# Designing a minibinder against an Enterococcus type III secretion protein

We start with an 85-residue minibinder whose two helices lie along a helical target, a type III secretion protein from Enterococcus, or possibly one domain of it.

Target sequence: MDKKRTMADVSKQVSALEDERYTSQKKKKLWEEYQEHWAYLQREEQAILEEVAYLSQGTVAINHATQQLTYFEEEQRSFARTFDSIDEHFEQKEKEFYVREDQLTEAYYDAKKQEEATDDEI

Starting binder: MRRRRRRSGRQKRLRKRLKKLIKIREKRLKFRYFFSSFFFSDGSPVGDDDDDDDDDLSVLLFTILEPLWRSREYYRALMEILRER

The two are predicted to dock like this:
């Protein structure tokens, strides 16, 4: 960039970064609550599907009950991969926030040094 | 009454379990829509200007939403196979 930032410019950027981080942390919290409720419902459904398969033994319904367990297990694996990717997204955002924070700290000290040099005029 | 008591009891238990399963899947479907609506409501996915981070979350959340609705067709098919009177 051609133009040097002032201490006031950097402070404004720090505040914006803090707002972005706060929003990301709020979204992560909501995501964690969603995962907990989802996991509870998955455990309940799995228990019922297993019981239905057990009760369907020796009947024509066993093939459909077993197929439903297969679909549920496939769904669980797909969700697990997606949930891991969402967790990675939040982890990556935190790493990016740390890097940007370090960059802004450096920019602040550079701006301070520049402004102190200017103030030495009398 | 006597010979069919065992089959009638098993079919009654199966029907009860299938009713609960439908209720749980409806709750999961509501959670799915509720969560999607909350994160991507018209009002404000914050941080959606230049970063495109919310686009990645949208794709991942959409992936979660699609598989569950197929299960309702299986419920109907299983109930038809479990013929009972």
């Amino acid at each position: 960039m051609d133009k040097k930032r002032t201490m006031a410019d950097v402070s404004k950027q720090v505040s914006a970064l803090e707002d972005e981080r706060y929003t990301s942390q709020k979204k992560k919290k909501l995501w964690e609550e969603y995962q907990e409720h989802w996991a509870y419902l998955q455990r309940e459904e799995q228990a019922i599907l297993e019981e239905v398969a057990y009760l369907s033994q020796g009947t024509v319904a066993i093939n459909h009950a077993t197929q439903q367990l297969t679909y549920f297990e496939e769904e669980q694996r797909s969700f697990a991969r997606t949930f891991d990717s969402i967790d990675e997204h939040f982890e990556q955002k935190e790493k990016e926030f740390y890097v940007r924070e370090d960059q802004l700290t450096e920019a602040y000290y550079d701006a301070k040094k520049q402004e102190e040099a200017t103030d030495d005029e009398i | 009454m006597r010979r069919r008591r065992r089959r009638s009891g098993r079919q009654k238990r199966l029907r009860k379990r299938l009713k609960k399963l439908i209720k749980i899947r409806e709750k999961r479907l509501k959670f799915r829509y509720f969560f999607s609506s909350f994160f991507f409501s018209d009002g404000s996915p914050v941080g959606d200007d230049d970063d495109d981070d919310d686009d990645d979350l949208s794709v991942l959340l959409f992936t979660i939403l699609e598989p569950l609705w197929r299960s309702r067709e299986y419920y109907r098919a299983l109930m038809e196979i479990l013929r009972e009177r």

The binder's first helix runs from the target's Leu55, past Glu45 and Trp38, to Lys27. Its second helix comes back from the target's Lys93, over Ile86 and Phe79, to His64.

All the structures and effects we discuss come from a prediction model, and real binding may differ. Each variant is compared with the parent, the best design so far. Mutations are always in the binder, and the partners a binder residue touches are always in the target.

## Along the two helices

We begin with R17D. The binder's Arg17 packs against the target's Glu51 and forms a salt bridge with it. Predicted binding is stronger, and this variant becomes the parent. Asp17 lies against Ile48, Glu51 and Val52, while the binder's Arg70 gains contact with Tyr71. An acid beside Glu51 should be repelled, so the local chemistry does not readily explain the gain.

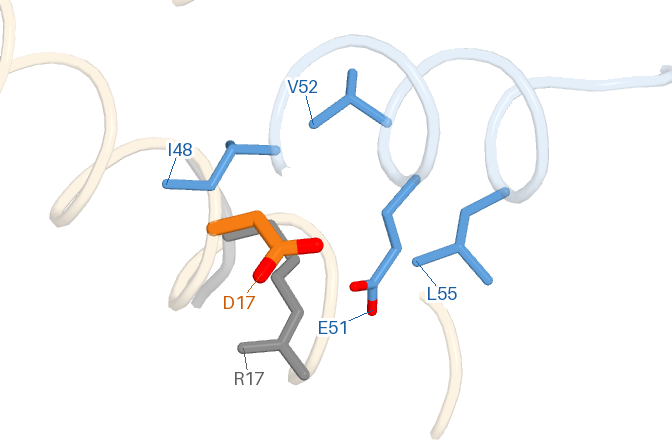
R17D near the target's Ile48, Glu51, Val52 and Leu55, with the old side chain gray, the new one orange and target residues blue. In every panel, a dashed line is a polar contact in that particular model; only those that persist from model to model count as bonds in the text.

Next, I64A shortens a second-helix side chain that rests on the target's Phe79. The mutation is predicted to be harmless, but no better, so the parent stays. Ala64 has no lasting partner, which suggests this contact is dispensable here.

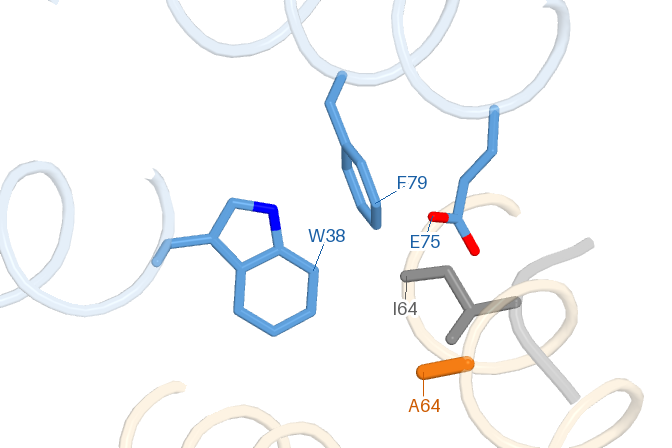
I64A with the target's Trp38, Glu75 and Phe79.

I81M alters a residue that touches the target's Val60 and Ala61. Predicted binding is about the same, and we keep the parent. Met81 leans on His64 instead, apparently an even trade.

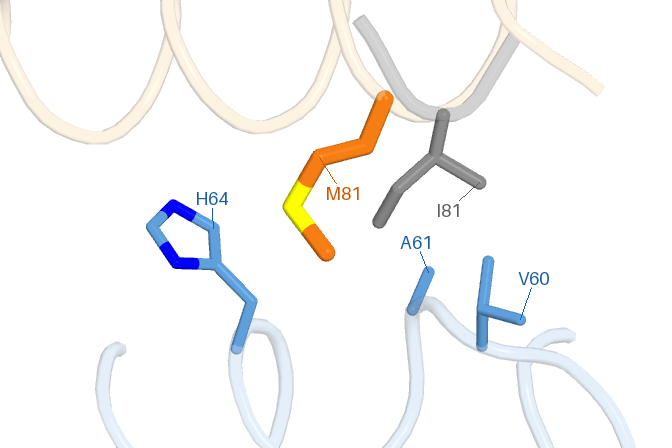
I81M by the target's Val60, Ala61 and His64, with the old binder laid onto the new pose.

Now we combine L14M, F35I and Y74R. The binder's Leu14 covers Val52 and Leu55, Phe35 meets Trp31, Tyr34 and Ile86, and Tyr74 touches Val52, His64 and Ala65. Together they are predicted to weaken binding and are dropped. The model cannot place this variant reliably, so we have no contacts with which to assign blame.

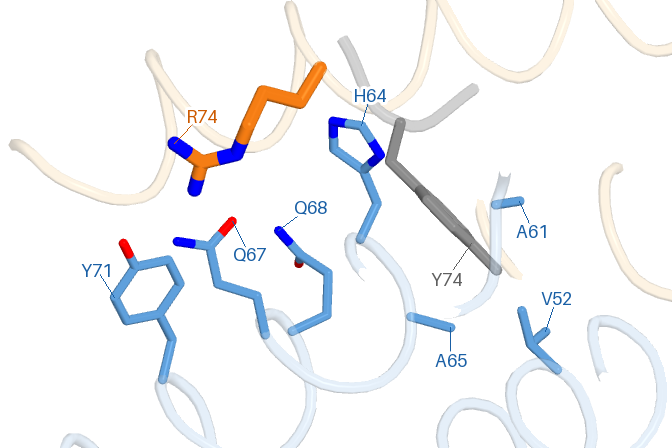
Y74R near the target's Val52, His64 and Gln68, with the variant laid onto the earlier design's pose.

## Around the target's Trp38 and Glu45

Consider D17Q, R28L and L60I. The binder's Asp17 sits beside Glu51, and Leu60 touches Thr82. Arg28 lies across Trp38 and Leu41 and pairs with Glu45 and Glu75. The variant is level with the parent by the score and is set aside. Gln17 removes the like-charge pairing, and Ile60 adds Ile86. Leu28 keeps the packing without the salt bridges, while the binder's Arg25 picks up Glu75, so gains may offset losses.

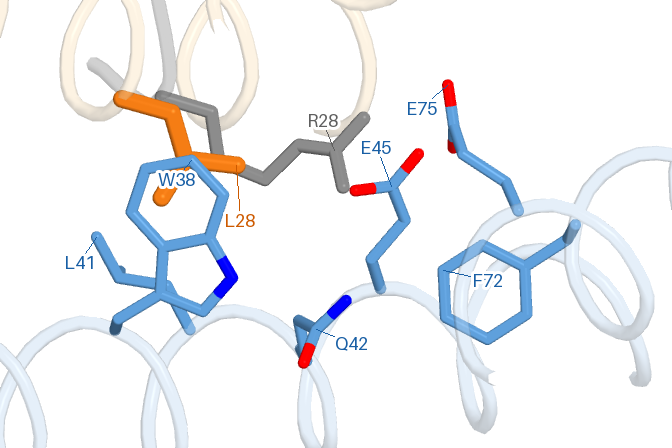
R28L among the target's Trp38, Leu41, Glu45 and Glu75.

The next variant carries R13M, R25Q, F35I and I64A. The binder's Arg13 pairs with Glu51 and touches Leu55, and Arg25 pairs with Glu45 and hydrogen-bonds to Gln68. Phe35 sits on Trp31, Tyr34 and Ile86, and Ile64 on Phe79. Predicted binding hardly moves, and the parent stands. Met13 keeps Leu55, Gln25 hydrogen-bonds to Glu45, Ile35 retains both aromatic partners, and Ala64 touches Phe79 and Thr82. Neither arginine's salt bridge seems essential.

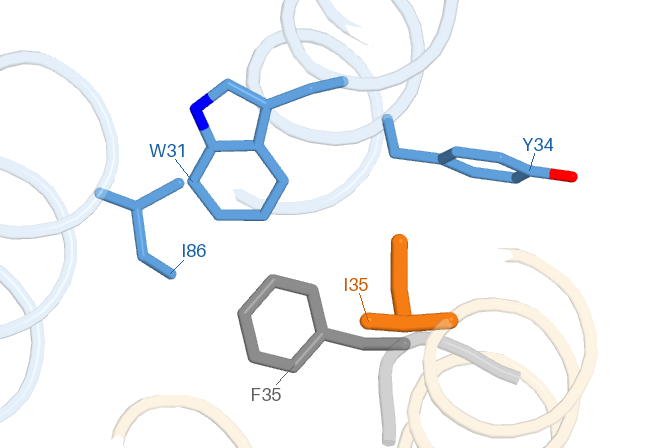
F35I against the target's Trp31, Tyr34 and Ile86.

## The target's Leu55, Val60 and aromatic patches

R13M returns with R70G and I81L. Here the binder gives up Arg13 at Glu51 and Leu55, Arg70 hydrogen-bonded to Tyr71, and Ile81 on Val60 and Ala61. The set is predicted to be harmless, without earning a place in the parent. Met13 only grazes the target, Gly70 has no stable contact, and Leu81 keeps Val60. These positions appear forgiving.

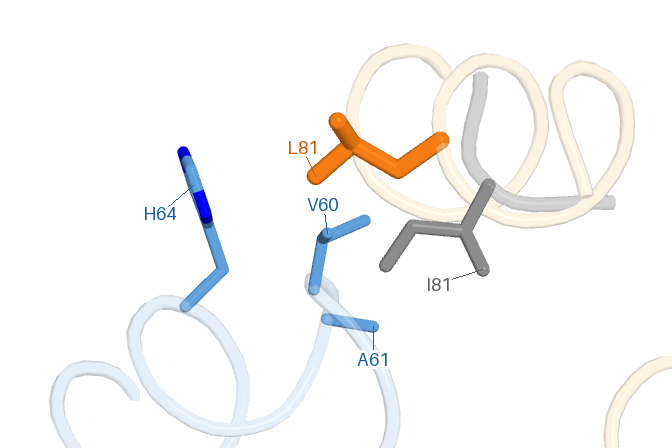
I81L by the target's Val60, Ala61 and His64, with the old binder overlaid on the new pose.

Now take R13Q, F35Y, F39D and Y74W. Along with Arg13 at Glu51, these replace three binder aromatics: Phe35 on Trp31, Tyr34 and Ile86, Phe39 on Trp31 and Phe90, and Tyr74 on Val52, His64 and Ala65. This is predicted to impair binding, so we discard it. The pose moves, and although Gln13 hydrogen-bonds to Glu51, the other three new residues hold no consistent contacts. Added polarity at 35 and 39 may suit the aromatic patch poorly, though no mutation is isolated.

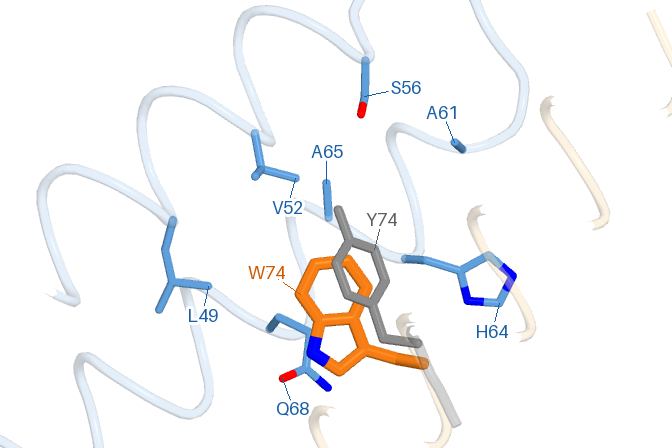
Y74W near the target's Val52, His64, Ala65 and Gln68.

Y74W also appears with R13W, F38Q and I64R. The binder's Tyr74 and Arg13 start as just described, while Phe38 touches Lys27 and Leu30, and Ile64 touches Phe79. Predicted binding is weaker, and the parent remains. No trustworthy pose emerges. Placing a charge against Phe79 is one possible cost, and tryptophan's bulk is another.

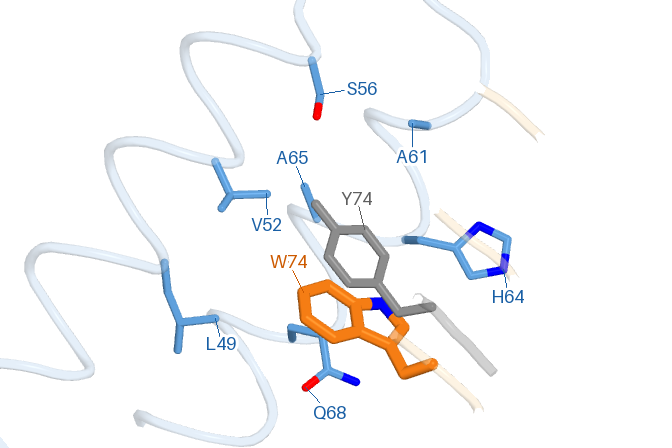
Y74W with the target's Leu49, Val52, His64 and Gln68.

R10P, L14I, I24F and F35Y all fall in the first helix. The binder's Arg10 touches Leu55, Leu14 covers Val52 and Leu55, Ile24 meets Glu44 and Glu45, and Phe35 occupies the Trp31 patch. The variant is far inferior by the score and is rejected. Again the model finds no dependable placement. Proline tends to break helices, and phenylalanine may crowd position 24, but these are guesses.

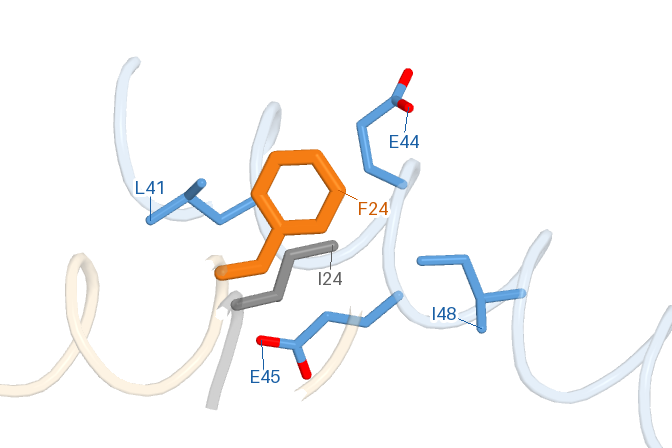
I24F beside the target's Leu41, Glu44, Glu45 and Ile48.

## The target's charged surface, from Glu45 to Lys93

We now bring together R13M, R25Q and Y74R. In the parent, Arg13 pairs with Glu51, Arg25 engages Glu45 and Gln68, and Tyr74 rests on Val52, His64 and Ala65. Predicted binding is much stronger, and all three mutations pass into the new parent.

The binder settles differently. Arg74 hydrogen-bonds to Gln68, packs on Tyr71 and forms a salt bridge with Glu75, which the binder's Arg28 releases. Met13 keeps Leu55, and Gln25 bonds to Glu45. Farther off, the binder's Asp53 and Asp54 pair with Lys93 and Lys27. Since R13M and R25Q were part of a neutral variant, Arg74 is a plausible contributor. Yet it also appeared in the weaker variant with L14M and F35I, so the credit belongs to the combination.

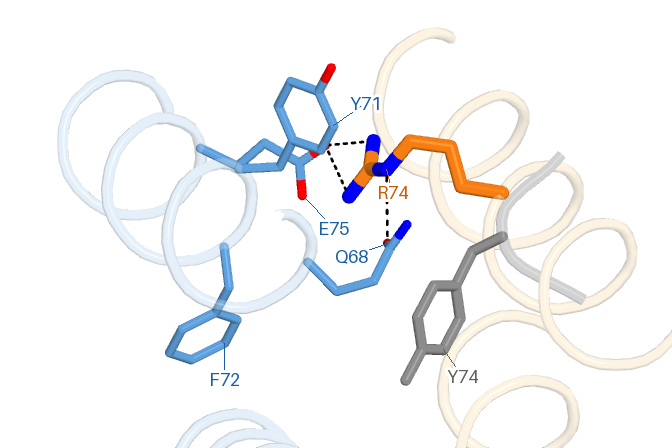
Y74R with the target's Gln68, Tyr71, Phe72 and Glu75, the old binder laid onto the new pose.

From this parent we try F39V, D53N and Y75W. The binder's Phe39 touches Lys27, and Asp53 lies on His89 and pairs with Lys93, close to Glu96. Tyr75 hydrogen-bonds to Glu45 and packs on Leu49 and Gln68. The set is predicted to be very harmful and goes no further. Asn53 still touches Lys93 but has no salt bridge, while Val39 and Trp75 only brush the target. Loosening several anchors at once probably accounts for the drop.

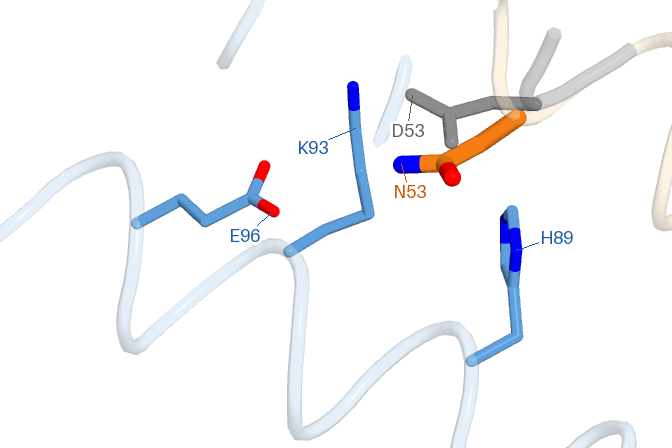
D53N near the target's His89, Lys93 and Glu96.

## The target's Tyr34, Trp38 and Leu41

I24V trims a binder residue nestled against Leu41, Glu44 and Glu45. It is predicted to weaken binding, so Ile24 stays. Valine no longer reaches Glu45, and the binder's Asp54 loses its salt bridge to Lys27. Isoleucine's extra carbon may help seat the helix.

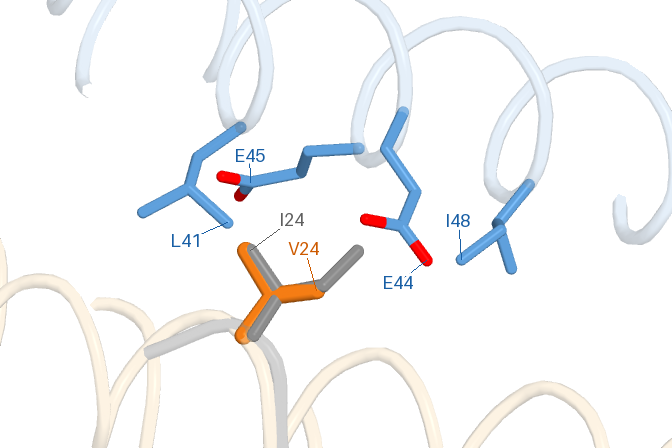
I24V among the target's Leu41, Glu44, Glu45 and Ile48.

F31V replaces a binder ring that lies on the target's Tyr34. Predicted binding is essentially unchanged, and so is our parent. Val31 still touches Tyr34, so a smaller hydrophobic group seems enough.

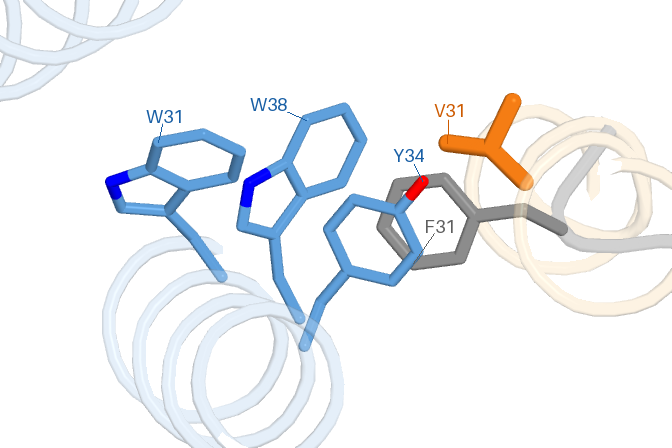
F31V with the target's Trp31, Tyr34 and Trp38.

We turn to R28K, F34S, F38N and L68V. The binder's Arg28 spans Trp38, Leu41 and Glu45. Phe34 touches Leu30 and Tyr34, Phe38 touches Lys27 and Leu30, and Leu68 meets Trp38 and Phe79. These mutations are predicted to improve binding, and all four are carried forward.

Lys28 keeps the packing and salt bridge and adds a hydrogen bond to Gln42. Val68 retains Trp38, while Ser34 and Asn38 largely leave the interface. The binder's Phe31, Phe39 and Leu61 gain His37, Phe90 and Ile86, respectively. Smaller side chains may let the helices fit better, though we cannot separate the contributions.

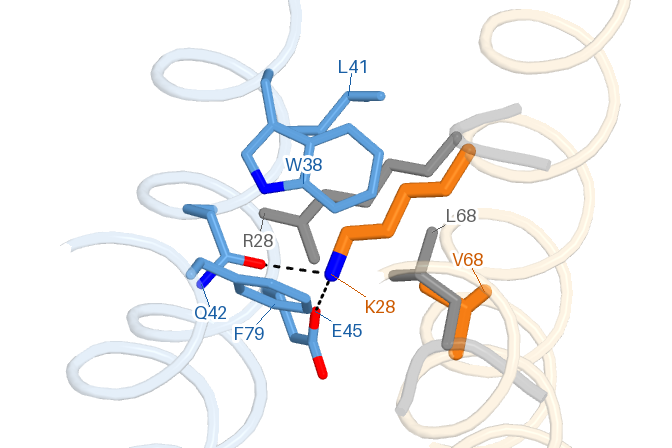
R28K and L68V around the target's Trp38, Leu41, Gln42, Glu45 and Phe79.

K28S shortens that lysine, which holds the target's Trp38, Leu41, Gln42 and Glu45. Predicted binding is much weaker, and we keep Lys28. Serine scarcely reaches Leu41, and the binder's Ile64 and Val68 also lose Trp38. Leucine was tolerated here alongside other mutations in an earlier parent, so lost packing probably matters, beyond the lost charge.

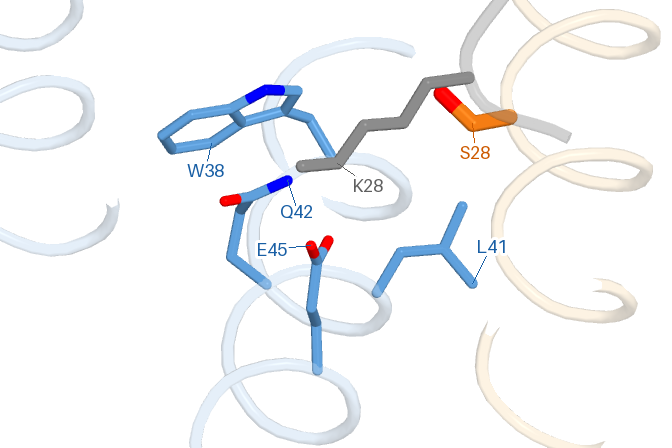
K28S with the target's Trp38, Leu41, Gln42 and Glu45.

## The whole interface

The best design carries R13M, R17D, R25Q, R28K, F34S, F38N, L68V and Y74R. Its interface is modelled with confidence, and its predicted binding is much stronger than at the start.

Final binder: MRRRRRRSGRQKMLRKDLKKLIKIQEKKLKFRYSFSSNFFSDGSPVGDDDDDDDDDLSVLLFTILEPVWRSRERYRALMEILRER

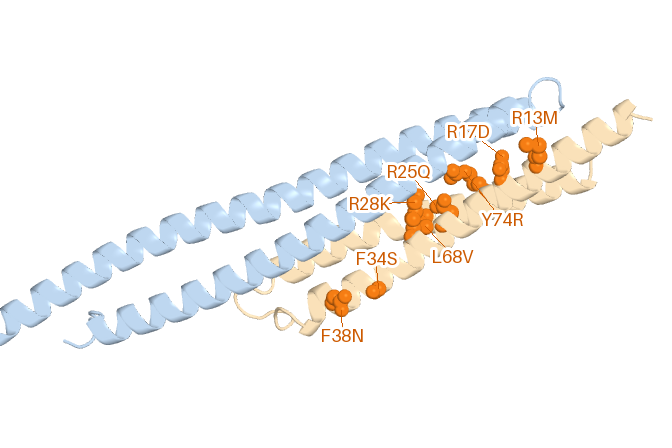
The final complex, with the target pale blue, the binder pale orange and side chains that differ from the start as orange spheres.

What does this target want? Most clearly, the predictions favor a long side chain at binder position 28, such as lysine, covering Trp38 and Leu41 and reaching Gln42 and Glu45. They prefer isoleucine to valine at 24, and aspartate to arginine at 17, for unclear reasons.

On evidence from combined mutations, they favor Arg74 facing Glu75, with Gln25 and Tyr75 bonding to Glu45, and Asp53 facing Lys93. They also favor keeping Leu14 over Val52 and Leu55, and hydrophobic residues at 35 and 39. Binder positions 13, 31, 34, 38, 70 and 81 look more permissive, and 64 accepts alanine.

The predictions argue against shrinking 24 or 28 as far as valine or serine, respectively. More tentatively, they disfavor proline at 10, tryptophan at 74 or 75, and charges at 39 or 64, where the target presents aromatic rings.